Engineer: The target is a bacterial DUF1697 domain-containing protein: MNRYTILLRGVNVGGKNLLPMKELKALLENNGFNNVTTYIQSGNLLLTGHEHPEKKICELIQTHFGFTPETLVLTKDEFKLAISNCPFQKGENKFIHFYFCKDSPKADTTKILALASQTERFELLDKIFYLHAPDGIGRSKLVANIESCLGVRATGRNLNTINKLNEMMDK

The starting minibinder is: MHSHRYYTVGEIGNFLLRKHRENGGGSPREIGRMFADDLKRMAPSRNLSDAEAAHAAEQALRRYLAAQ

Structure prediction before any mutation:
Amino acid sequence: MNRYTILLRGVNVGGKNLLPMKELKALLENNGFNNVTTYIQSGNLLLTGHEHPEKKICELIQTHFGFTPETLVLTKDEFKLAISNCPFQKGENKFIHFYFCKDSPKADTTKILALASQTERFELLDKIFYLHAPDGIGRSKLVANIESCLGVRATGRNLNTINKLNEMMDK
Amino acid sequence: MHSHRYYTVGEIGNFLLRKHRENGGGSPREIGRMFADDLKRMAPSRNLSDAEAAHAAEQALRRYLAAQ
């Protein structure tokens, strides 16, 4: 059996794609997943299963909640590697964001450099775009256009969320 | 020895502005070609071709020159 981190894209945002996480936890536990833990309403899951869980999670969510969110699956080792590869110094966690790509991104560096503010810095390593945005992401033109810059869909989480999931992963 | 690999976009722009000034001005396209390898190092992303890196450097320089 394998331990997984699951990141659901765009759930519980602005009254759309409503996904009660307590109900999702129970649904998953009743359908063959073990040690299911959720964290906050942004669609973060930890679970243990025998097979790669993407297809089964997507089917269960569609059947019981009526939509299919983009579902990113990382093994425990992939998740730990993503954290260890973060190039930015710790201590600014709320200003550090991981943009996880399910498909291999094709970064448009010209567009990234045109849209990023002067204070932002980034690294694309494998399928993760790491962003340090010391002014926050709320008014970041880069973040508003991040998927067009990467050429693929991306699921963003700040480092505070990532670190909490990492702590919960080890339990 | 590790080089600095965490450049802000402003630092990249200021590097290109400095190189343009040191060259006595001149074409942003020429500066982009001259410093394409530096851009690959400073803006680490997937394997940029020389042409892609030169173009990105040129466009970044044009934008920072326009902001002067």

Analyst: All structures and binding effects here are computed predictions, not measurements.

Engineer: Would the binder lose grip with R46M?

Analyst: Yes, its predicted grip loosens sharply. Loop residue Arg46 only grazes the target's Ser104, Pro105, Leu124 and Asp126, yet with methionine the binder cannot be placed reliably. Those faint contacts don't explain the loss.

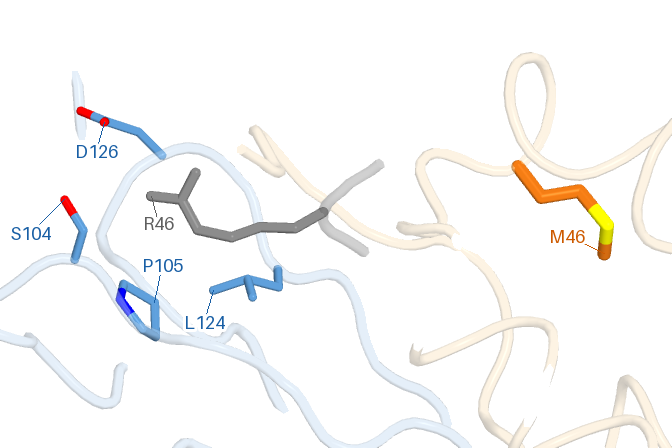
R46M overlaid on the starting pose near target Ser104, Pro105, Leu124 and Asp126, with the old side chain gray, the new orange and target residues blue. Throughout, dashed lines are the polar contacts of just the one model drawn; the text goes by what most predictions agree on, which may be fewer bonds.

Engineer: Is A60L stronger, weaker or unchanged?

Analyst: Much stronger in the prediction, so it becomes the current lead. In helix 3, Ala60 has no lasting contact, whereas leucine reaches target Leu113, probably burying hydrophobic surface. Binder Arg63 also gains a hydrogen bond to the backbone of target Ala116.

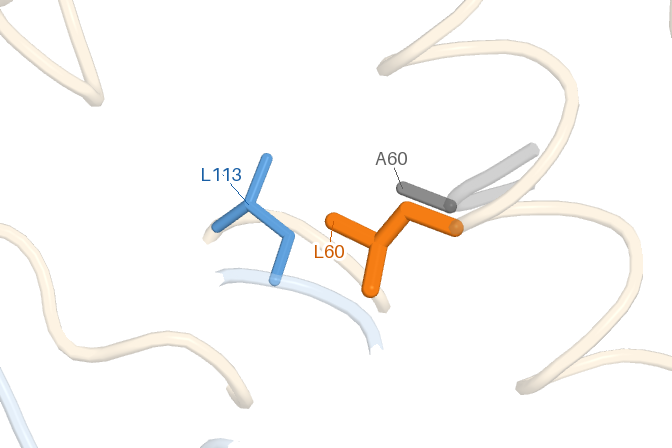
A60L beside target Leu113.

Engineer: Does T8Y make it stick better?

Analyst: No, predicted binding worsens. Loop residue Thr8 hydrogen-bonds to the target's Gln118 backbone and rests against Thr119 and Arg121. Tyrosine adds target Glu120 and His132 but loses that bond, which seems to matter more than extra packing.

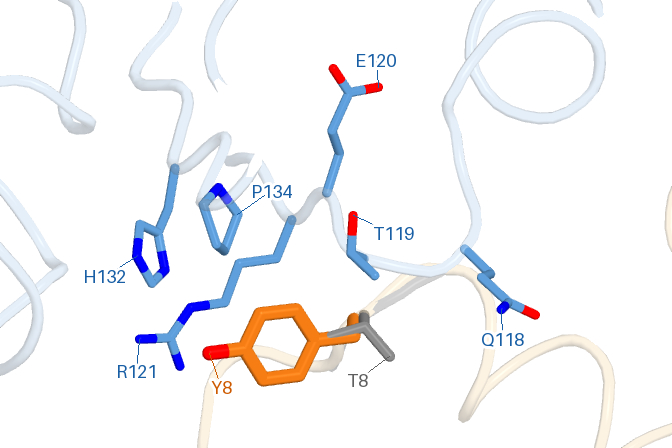
T8Y among target Gln118, Thr119, Glu120, Arg121 and His132.

Engineer: Suppose A36R were present. Would the binder be poorer?

Analyst: No, it is predicted to be about as good, and the current lead stays. Neither residue at this helix 2 position steadily touches the target. Binder Arg46 picks up target Leu125, while binder Thr8 loses target Arg121.

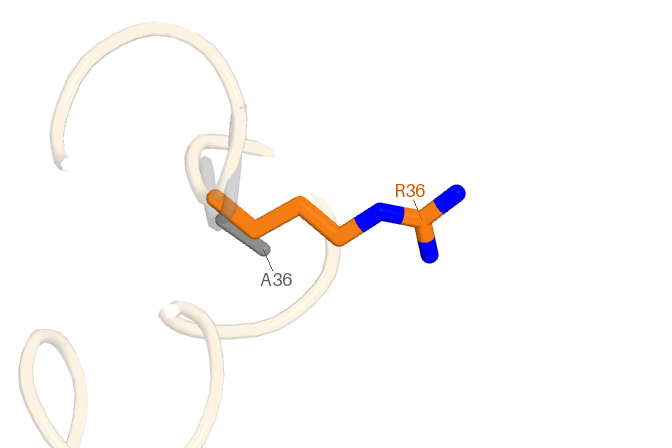
A36R, with no target residue close enough to draw.

Engineer: Does binding rise after Q59N?

Analyst: No, computed binding stays flat, so Gln59 remains. Both amides lie against target Thr110 from helix 3, suggesting that this contact tolerates a shorter side chain.

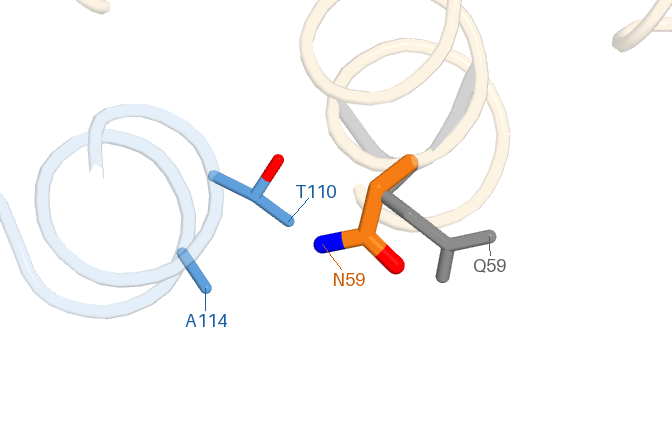
Q59N near target Thr110 and Ala114.

Engineer: Is the L48F variant better than the current lead?

Analyst: No, it is predicted to be poorer. Both side chains meet target Thr109 from a loop, so the larger ring finds no new partner and may fit less comfortably. Binder Arg63 also loses contact with target Ala114.

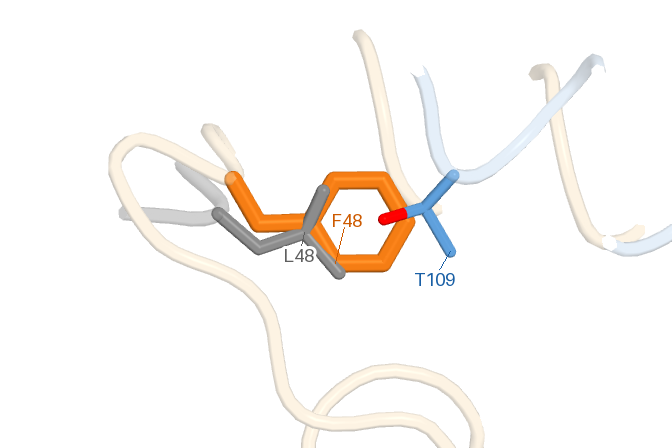
L48F beside target Thr109.

Engineer: Would Y6V loosen the grip?

Analyst: No, the modelled grip tightens, and Y6V joins A60L in the current lead. Loop residue Tyr6 touches target Phe88 and Arg121. Valine keeps both, adds target Pro87 and Phe122, and hydrogen-bonds through its backbone to Arg121. Its smaller size may let the loop settle closer, although binder Arg63 loses target Ala114.

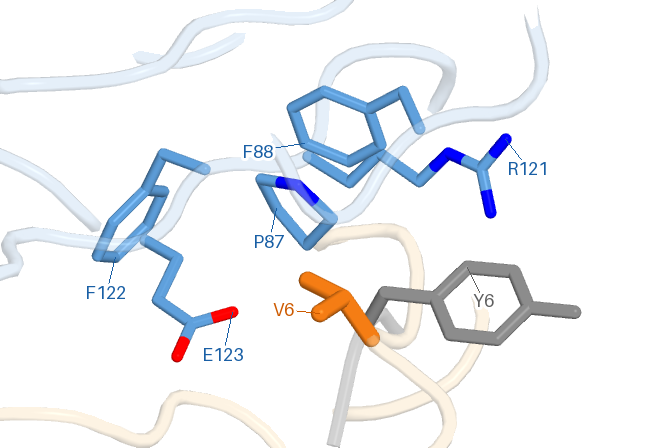
Y6V among target Pro87, Phe88, Arg121 and Phe122.

Engineer: Where does H55L fall: stronger, weaker or no change?

Analyst: Weaker, by prediction. His55 in helix 3 sits against target Thr110, which leucine only brushes. Histidine may suit that partly polar neighbour better, and a new hydrogen bond from the binder's Ala56 backbone to Thr110 apparently doesn't compensate.

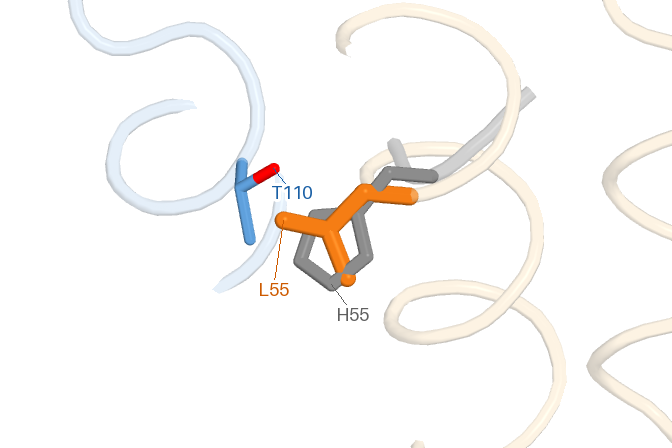
H55L beside target Thr110.

Engineer: Does Y64H help the binder stick?

Analyst: No, predicted binding stays roughly where it was, and Tyr64 is kept. Tyrosine in helix 3 skims target Gln118, while histidine packs against it and forms a hydrogen bond. Binder Ala56 loses target Thr109, possibly offsetting that gain.

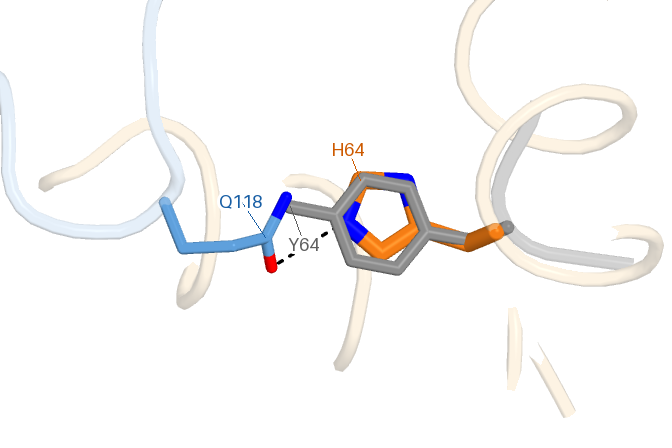
Y64H beside target Gln118.

Engineer: With R46F present, would it be a poorer binder?

Analyst: Yes, far poorer in the prediction. Arg46 has only a glancing contact with target Leu124 here, and the phenylalanine variant has no dependable bound arrangement. A rigid ring may not fit this loop, but the contacts don't establish that.

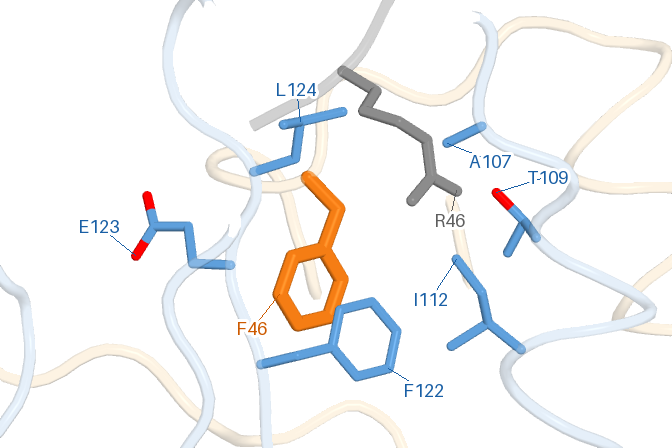
R46F overlaid on the earlier pose near target Ala107, Thr109, Phe122 and Leu124.

Engineer: Does binding rise with A43L?

Analyst: Yes, computed binding rises, and the current lead takes on A43L. Loop residue Ala43 touches only target Phe122, while leucine spans Phe122 and Leu113, plausibly covering more of this hydrophobic patch. Elsewhere, binder Val9 gains target Phe122, binder Arg63 regains target Ala114, and binder Arg46 hydrogen-bonds to the target's Ala107 backbone. Binder Pro44 and Ala56 lose target Glu123 and Thr109, respectively.

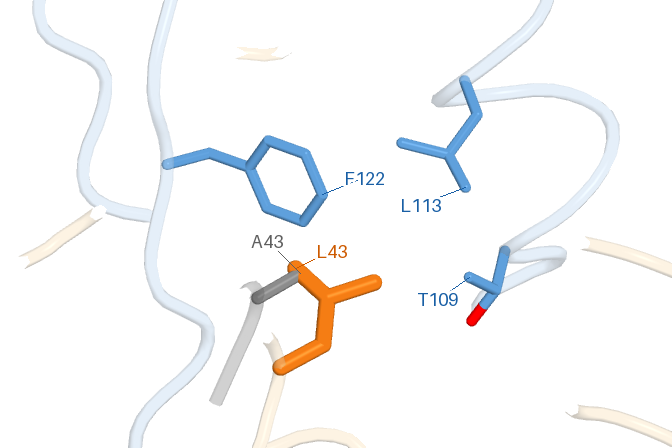
A43L near target Thr109, Leu113 and Phe122.

Engineer: Does R46K beat the current lead?

Analyst: No, it is expected to bind less well. Arg46 now hydrogen-bonds to the target's Thr109 and Ala107 backbone, and lies against its Phe122 and Leu124. Lysine keeps the charge but makes only faint contacts, so charge alone seems insufficient. Binder Ser45 also loses its hydrogen bond to target Glu123, though binder His2 and His4 gain target Pro87 and Glu123, respectively.

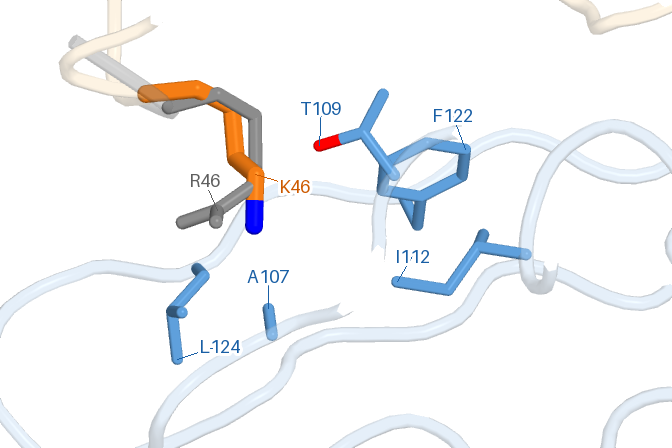
R46K among target Ala107, Thr109, Ile112, Phe122 and Leu124.

Engineer: Would the V9W variant lose grip?

Analyst: Yes, its predicted grip loosens greatly. Val9 in helix 1 nestles among target Leu113, Ala116 and Phe122, with a backbone-to-backbone hydrogen bond to target Glu120. Tryptophan yields no credible complex, probably because it is too bulky for that space.

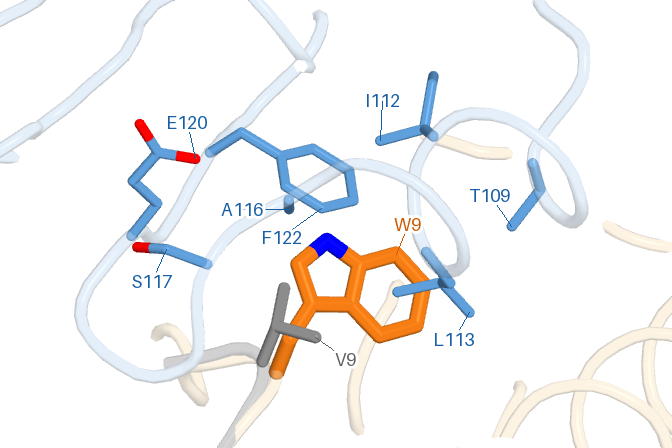
V9W overlaid on the earlier pose near target Leu113, Ala116, Glu120 and Phe122.

Engineer: How would you class V6M: stronger, weaker or unchanged?

Analyst: Weaker, as modelled. Both residues touch target Pro87 and Phe88, but methionine trades target Arg121 for Glu123. Like tyrosine, it may be too large to seat this loop well.

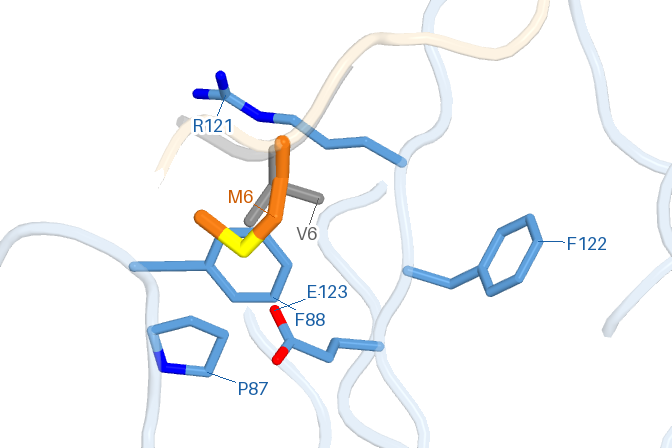
V6M among target Pro87, Phe88, Arg121 and Glu123.

Engineer: Does L43P make it stick better?

Analyst: No, predicted binding is much worse. Proline gives up leucine's contacts with target Leu113 and Phe122. Binder Pro44 gains Phe122, but binder Ser45 and Arg46 lose hydrogen bonds to the target's Glu123 and its Leu124 and Ala107 backbones. Proline's constrained backbone likely reshapes the loop.

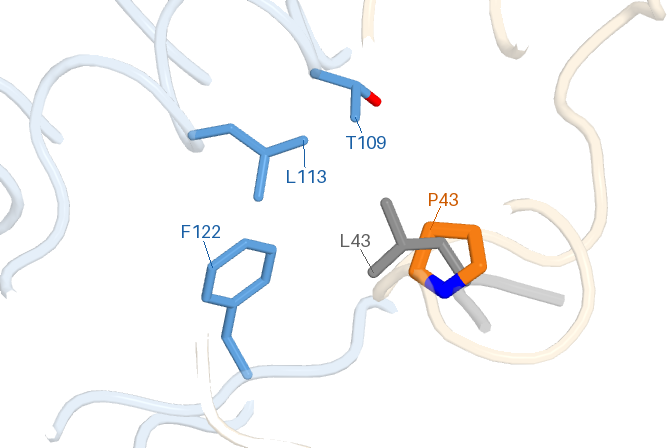
L43P near target Thr109, Leu113 and Phe122.

Engineer: Suppose R46M were made in the current lead. Would the binder be poorer?

Analyst: No, it is predicted to be better, and the mutation is kept. Methionine drops arginine's hydrogen bonds to target Ala107 and Thr109 but stays against target Phe122 and Leu124, which may suit a flexible, nonpolar chain. Binder Ser45 gains packing with Leu124, while binder Val6 loses target Pro87. The same mutation does badly in the starting design, so its effect appears to depend on A60L, Y6V or A43L, though no variant isolates which.

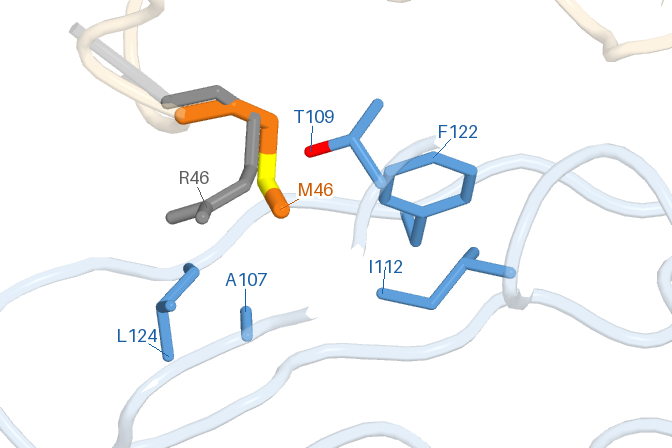
R46M among target Ala107, Thr109, Phe122 and Leu124.

Engineer: Does binding rise after P44H?

Analyst: No, computed binding falls steeply. Pro44 has no persistent target contact, yet histidine leaves the binder's placement uncertain. Contacts don't explain this; proline may hold the loop in shape.

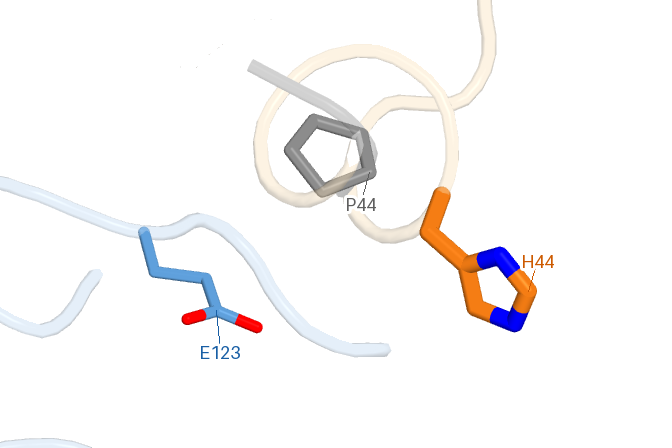
P44H overlaid on the earlier pose near target Glu123.

Engineer: Which design is best overall?

Analyst: The one carrying A60L, Y6V, A43L and R46M. It has a confidently modelled interface and is predicted to bind far better than the start: MHSHRVYTVGEIGNFLLRKHRENGGGSPREIGRMFADDLKRMLPSMNLSDAEAAHAAEQLLRRYLAAQ

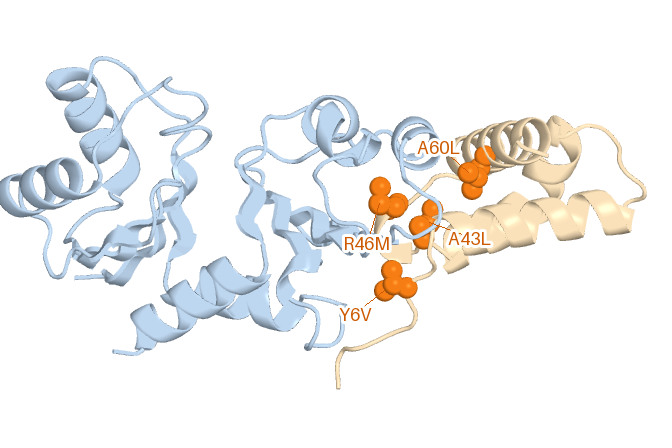
The final complex, with the target pale blue, the binder pale orange and side chains that differ from the start as orange spheres.

Engineer: What does this target want from a binder?

Analyst: The predictions favor moderately sized hydrophobic side chains over the target's Leu113, Phe122 and Leu124, supplied by binder Val9, Leu43, Leu60 and, in this background, Met46. They also favor compact valine at binder position 6, beside target Phe88. Around that core, binder Thr8, Val9, Gly10, Ser45 and Arg63 hydrogen-bond to the target's backbone.

On the binder, the predictions favor keeping Pro44 and His55, and avoiding proline at 43, lysine or phenylalanine at 46, and the bulkier residues tried at 6, 8, 9 and 48. Positions 36, 59 and 64 tolerate the mutations tried without benefiting.